The target was a Streptococcaceae protein of the HicA family toxin-antitoxin system.

Target sequence: MGKEKELQKIKDNPKSVTPERLESLCKKYGFMWKQGTNHSITSHALLEESYPIPRHKPIKPVYVKKVIKMIEKVIELEEGLSDER

Starting nanobody, numbered sequentially along the chain: DVQLVESGGGLVQPGGSLRLSCAASGRTRGTIAMGWFRQAPGKEREFVVAITVVRTFPDAVSLEGRFTISRDNAKNTVYLQINSLRPEDTAVYYCASTNTGNADLLYYPDAYDYWGQGTLVTVSS

Predicted starting complex, target first:
Amino acid sequence: MGKEKELQKIKDNPKSVTPERLESLCKKYGFMWKQGTNHSITSHALLEESYPIPRHKPIKPVYVKKVIKMIEKVIELEEGLSDER
Amino acid sequence: DVQLVESGGGLVQPGGSLRLSCAASGRTRGTIAMGWFRQAPGKEREFVVAITVVRTFPDAVSLEGRFTISRDNAKNTVYLQINSLRPEDTAVYYCASTNTGNADLLYYPDAYDYWGQGTLVTVSS
Repeated sequence: MGKEKELQKIKDNPKSVTPERLESLCKKYGFMWKQGTNHSITSHALLEESYPIPRHKPIKPVYVKKVIKMIEKVIELEEGLSDER
Repeated sequence: DVQLVESGGGLVQPGGSLRLSCAASGRTRGTIAMGWFRQAPGKEREFVVAITVVRTFPDAVSLEGRFTISRDNAKNTVYLQINSLRPEDTAVYYCASTNTGNADLLYYPDAYDYWGQGTLVTVSS
């Protein structure tokens, strides 16, 4: 399944997202993902800050939605790079 | 493929300054970061600085702010300003680019997909 379709599926249904599923999606979009004892941390070179995510299963939707917004920001910034010549 | 061409190297006196340039051409779509590395005789290639459209990545050299990276998006060019040059700064300086978004990897040469030929900076002793 392409990363764009998986992103859309998670956007449409954030309530049943496992940490493994979100990690996989983030890595497909070039994010770093580091797994700690109580939290995972994700970041991207195009974003100024990292984001900690509690290691509950499933991940609470508020965290899933925030990560989705981060991915969408990366997509937007990458599109801006494509407009450079 | 991306082509990177460095320029601006040369012989300088201690305390002087140089501005290196790295012009990128080819398939530059998708480039996330550009960085500068250097290699002194007999040493491993080491990280100097890197830049994305949102920020710079400091510090693998002992540098009290002497090395500053900047970019000119209109020209697809990054610059390395080197101030207060010391004999220890003598090295071949390489420009490199990467499509990785993993910020922790930007400090390591293995993360960079494309490299320039290098430009020699010699600081007289």

Every structure was predicted, and every effect on binding came from comparing computed interfaces rather than from measurement.

With V54E/G101N/A103N, the binder was predicted to hold the target less firmly. The replacements put an acid in CDR2 and two amides in CDR3. Neither this variant nor the starting design docked convincingly, so no contacts could explain the loss. The starting design remained the baseline.

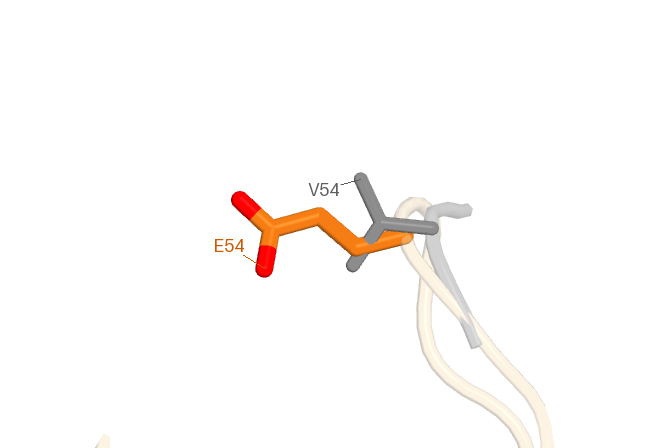
V54E, with the old binder overlaid on the new pose, the old side chain gray and the new one orange; target residues, otherwise blue, are too distant to appear. Throughout, dashed lines are the polar contacts of just the one model drawn; the text goes by what most predictions agree on, which may be fewer bonds.

For V53A/A103M, predicted binding showed a gain over the baseline. The binder now had a defined pose, in which M103 in CDR3 lay against target M32 and A45, while A53 in CDR2 grazed target L46 and L81. Methionine's long, flexible side chain plausibly reached nonpolar surface that alanine could not, though neither replacement was tested alone. Both were carried forward.

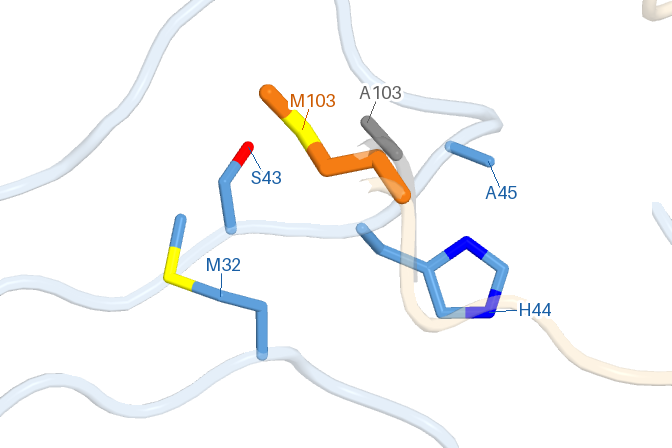
A103M beside target M32, S43, H44 and A45.

Logged N99S/L105A. Predicted affinity for the target: improved. Neither CDR3 position made a lasting contact before or after, but binder M103 gained packing against target H44. The smaller side chains may have acted indirectly by letting the loop settle. This variant became the baseline.

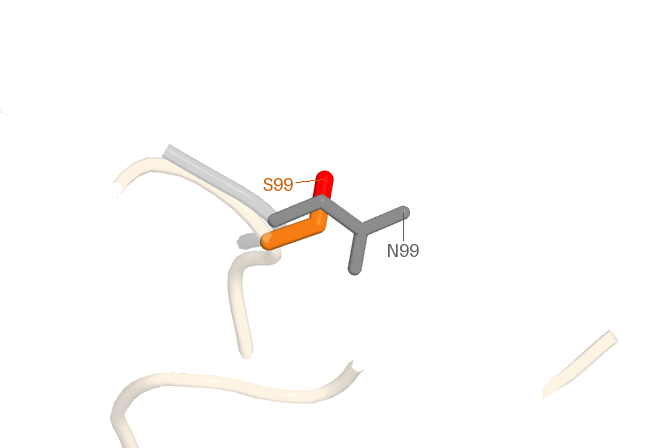
N99S, with no target residue near enough to be drawn.

T31I/G101T vs. the baseline in predicted binding: a large advantage to the baseline. T31 in CDR1 had brushed target L81, and G101 in CDR3 had shared a backbone hydrogen bond with target A45. With branched side chains at both sites, the variant had no reliable placement, leaving the cause unclear. It was dropped.

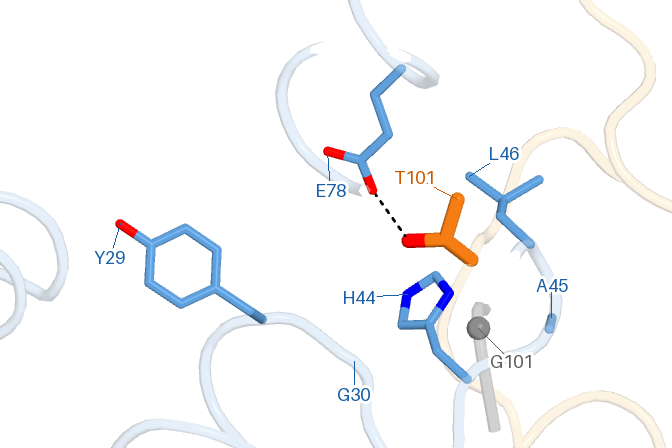
G101T among target Y29, G30, H44, A45, L46 and E78.

I judged R29I/D104G/L106M a heavy loser for predicted binding. In the baseline, R29 in CDR1 rested on target S82, while in CDR3, D104 formed a salt bridge with target K34 and L106 skimmed target A45. The variant lacked a settled pose and was not kept. Losing the charge pair may have contributed, but its share could not be separated.

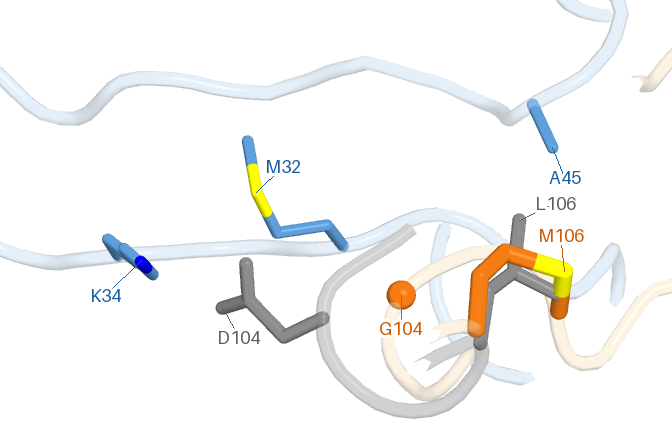
D104G and L106M overlaid on the earlier pose, near target M32, K34 and A45.

With N102I/L106D, the modelled binder held the target far less firmly. N102 in CDR3 had hydrogen-bonded to target G30, backbone to backbone, and binder L106 had lightly touched target A45. No dependable pose remained. Isoleucine may have disturbed the loop's shape, or aspartate may have been poorly tolerated beside nonpolar surface. The baseline stood.

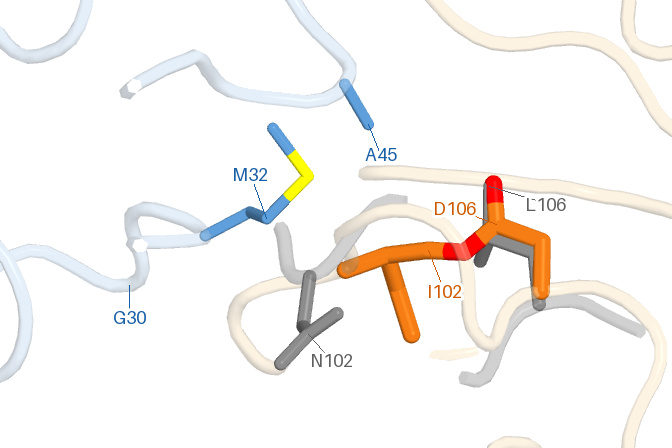
N102I and L106D overlaid on the earlier pose, near target G30, M32 and A45.

For I32E, computed binding showed a large loss relative to the baseline. I32 in CDR1 had sat against target L46 and E78, and the variant could not be placed with confidence. Glutamate probably failed here because it brought a charge next to a leucine and a like charge next to an acid. Isoleucine was retained.

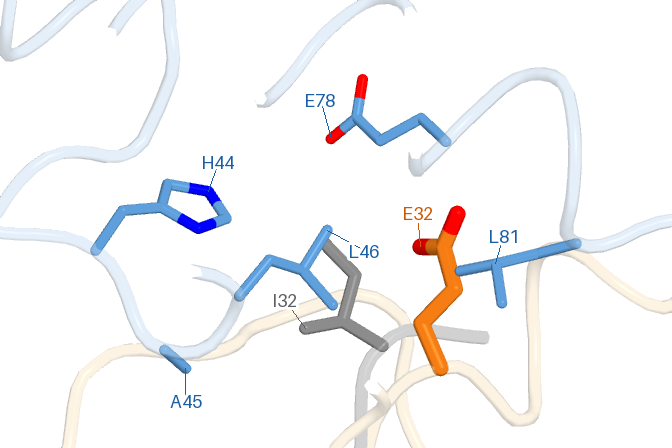
I32E overlaid on the earlier pose, near target L46, E78 and L81.

Logged T31I/G101A. Predicted affinity: much worse. The baseline's light contact from binder T31 to target L81, and its backbone bond from binder G101 to target A45, again gave way to an uncertain pose. The smaller alanine did not avoid the loss seen with threonine, but both variants carried T31I, so neither position could be blamed alone. The baseline was unchanged.

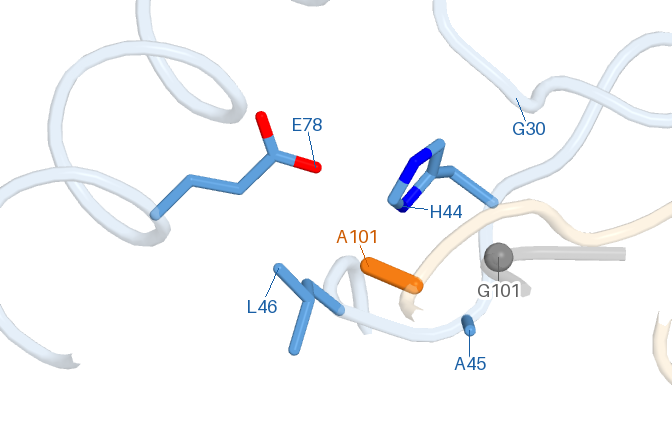
G101A among target G30, H44, A45, L46 and E78.

R29D/R55S/D104R vs. the baseline in modelled binding: a wide advantage to the baseline. Binder R29 had leaned on target S82, R55 in CDR2 had hydrogen-bonded to the backbone of target L47 and E48, and binder D104 had paired with target K34. The variant found no clear pose and was discarded. Serine probably lacked arginine's reach, and R104 would have faced a positive lysine, though neither effect was isolated.

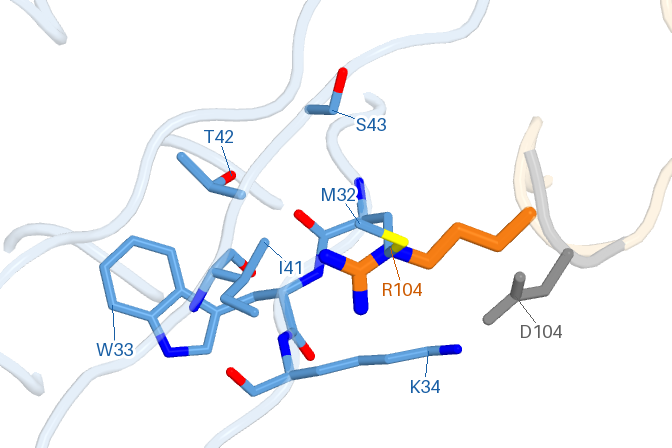
D104R overlaid on the earlier pose, near target M32, W33, K34 and S43.

I called T31I/F57I/G101T a big winner for predicted binding, and it became the baseline. The pose shifted. In place of glycine's bond to target A45, binder T101 hydrogen-bonded through its backbone to target H44, nestled against L46 and hydrogen-bonded to E78. Threonine's methyl and hydroxyl seemed well matched to that mixed site. Binder I31 and I57 made no persistent contacts, whereas T31 had grazed target L81 and F57 in CDR2 had rested on target A45.

Elsewhere, binder I32 moved from target L46 to L81, and binder R55 gained packing on target A45 and a hydrogen bond to S50. Binder R29 left target S82, and binder N102 lost its backbone bond to target G30. Since T31I/G101T had fared badly on the same baseline, F57I made the difference in this combination, perhaps because removing the ring allowed the binder to reseat.

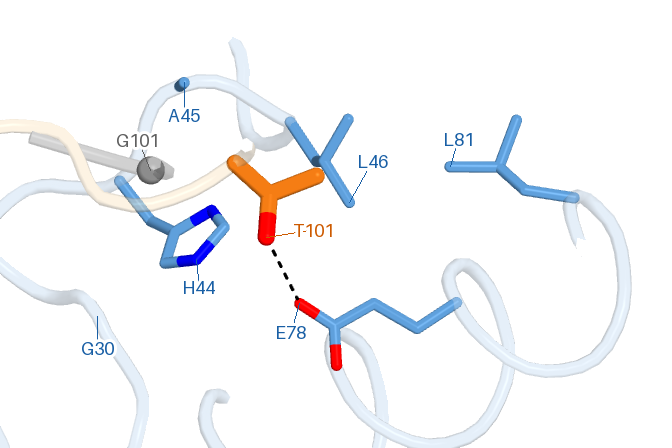
G101T among target G30, H44, A45, L46, E78 and L81.

With D104E, the binder was predicted to hold the target more firmly. In the shifted pose, binder D104 had formed a salt bridge with target K27 and lain against M32. The longer glutamate only brushed both, while binder M103 gained packing on target A45. The weaker local contacts did not explain the gain, which may have come from that neighbouring adjustment. D104E joined the baseline.

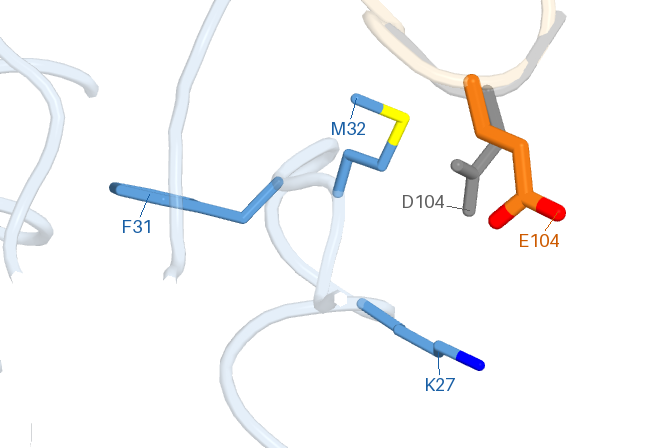
D104E beside target K27, F31 and M32.

For V54T/T101R, predicted binding fell far below the baseline. V54 in CDR2 had fitted against target L46, L47 and E48, and binder T101 had engaged target H44, L46 and E78. The variant had no trustworthy pose and was rejected. Arginine may have been too bulky for the threonine site despite the nearby acid, and T54 would have put a hydroxyl where a methyl had served.

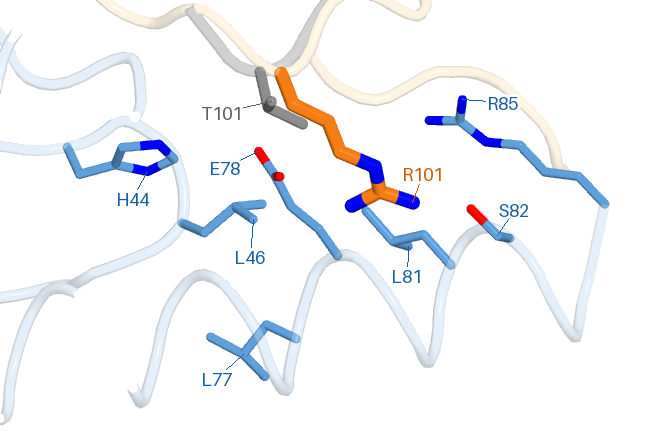
T101R overlaid on the earlier pose, near target H44, L46, E78, L81 and R85.

Logged N102G/Y107L. Computed affinity: sharply worsened. In CDR3, N102 had rested against target G30 and Y107 against target M32, and the variant no longer docked convincingly. Glycine could have loosened the loop, and leucine lacked the aromatic face that often suits methionine. Neither replacement was kept.

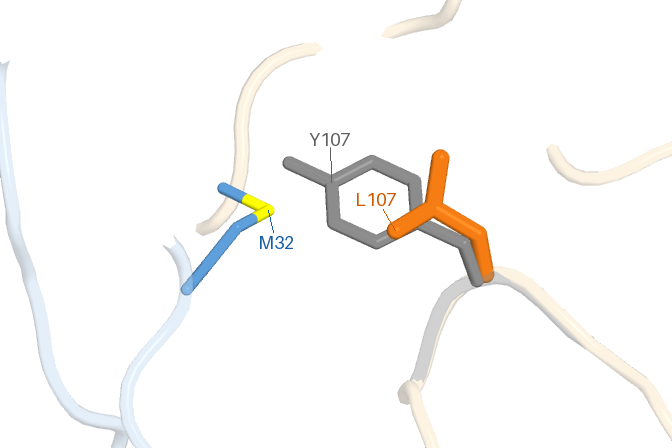
Y107L overlaid on the earlier pose, beside target M32.

R55P/Y107D vs. the baseline in predicted binding: the baseline by a wide margin. Binder R55 had lain on target A45 and hydrogen-bonded to S50 and the L47 backbone, while binder Y107 had covered target M32. Proline could donate no such bonds, and aspartate was a poor partner for methionine. Either might explain why the pose became uncertain. The variant was dropped.

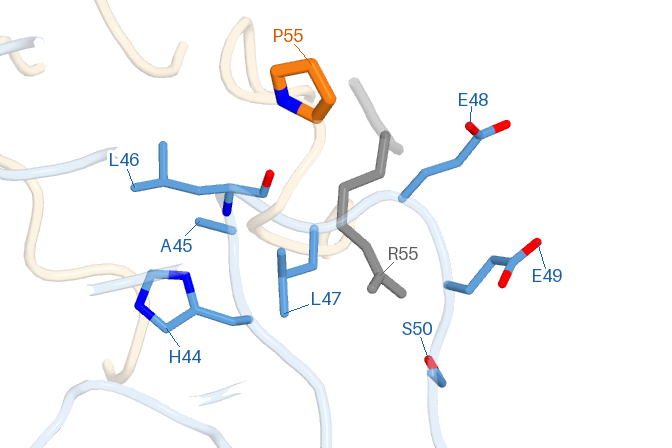
R55P overlaid on the earlier pose, along target H44 to S50.

I rated R55K/Y107S a heavy loser for modelled binding, although it kept a defined pose. Binder K55 hydrogen-bonded to the backbone of target H44 and L47 and touched E48, but lacked arginine's contacts with A45 and S50. Binder S107 lost hold of target M32, which binder E104 now leaned on. Keeping the positive charge at 55 apparently did not suffice with the ring at 107 also gone. The baseline stayed.

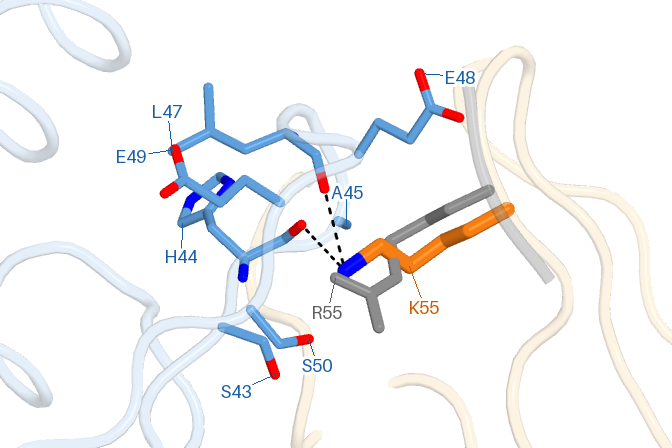
R55K near target H44, A45, L47, E48 and S50.

With I32R, the binder was expected to hold the target far less firmly. Arginine lay against target L81 just as isoleucine had, so the contacts did not account for the loss. Taken with I32E in the earlier pose, this suggested that binder position 32 preferred a compact nonpolar side chain to either charge. I32 was kept.

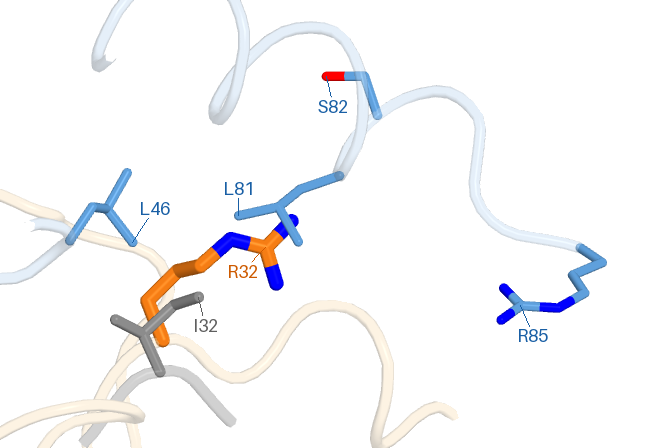
I32R beside target L46, L81, S82 and R85.

For G30R/S99D, predicted binding was about level with the baseline. G30 in CDR1 and S99 in CDR3 had each just reached target R85. Afterwards, binder R30 sat near that like charge, binder D99 had no stable partner, and binder E104 gained packing on target M32. These peripheral sites may have been tolerant, or the effects may have cancelled. The variant was not adopted.

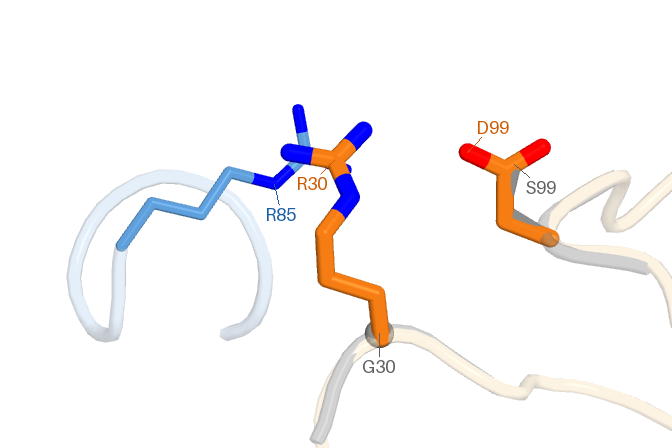
G30R and S99D with target R85.

Logged Y107K. Predicted affinity: greatly worsened. Tyrosine had sat against target M32, which lysine only skimmed, and a new hydrogen bond from binder R55 to the backbone of target E48 did not compensate. This lone replacement pointed to the aromatic contact as important, consistent with the losses in variants carrying leucine, aspartate or serine there. Y107 was retained.

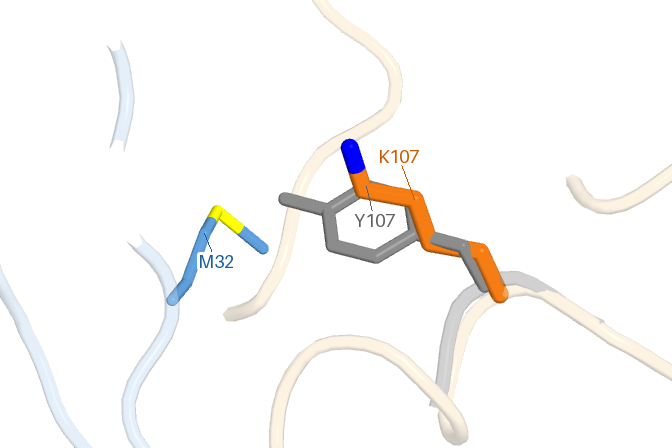
Y107K beside target M32.

The best design was the baseline reached with D104E, carrying T31I/V53A/F57I/N99S/G101T/A103M/D104E/L105A. It was predicted to bind far better than the start, with a confidently modelled interface.

Final sequence: DVQLVESGGGLVQPGGSLRLSCAASGRTRGIIAMGWFRQAPGKEREFVVAITAVRTIPDAVSLEGRFTISRDNAKNTVYLQINSLRPEDTAVYYCASTSTTNMEALYYPDAYDYWGQGTLVTVSS

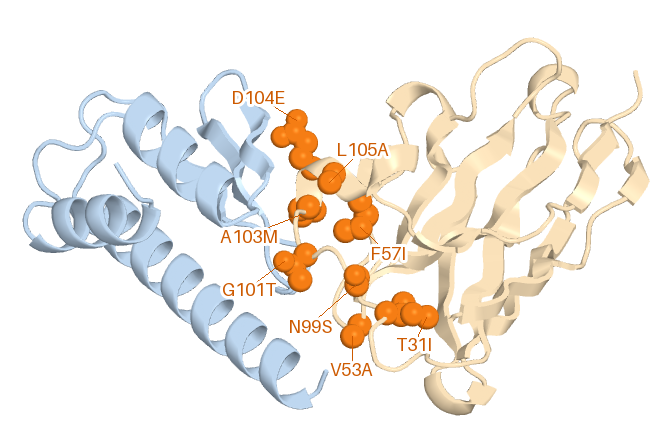
The final complex, with the target pale blue, the binder pale orange and side chains that differ from the start as orange spheres.

The predictions favored a binder that covered target M32 and the stretch from H44 to S50 with close packing and hydrogen bonds. In CDR3, that meant a small hydroxyl-bearing T101 at target H44, L46 and E78, N102 against target G30, and an aromatic Y107 on target M32. A long nonpolar M103 spanned target M32 and S43 to A45 while bonding backbone to backbone with target G30. In CDR2, T52 hydrogen-bonded to the backbone of target A45, nonpolar V54 fitted against target L46 to E48, and R55 supplied long-reaching hydrogen bond donors for target L47 and S50. In CDR1, hydrophobic I32 met target L81.

The predictions also preferred glutamate to aspartate at binder position 104, and favored T31I/G101T only when F57I accompanied it. They disfavored a charge at binder position 32 and loss of the ring at 107. With less certainty, because these replacements came in combinations, they also weighed against a polar residue at 54, a bulky one at 101, and giving up R55 or N102.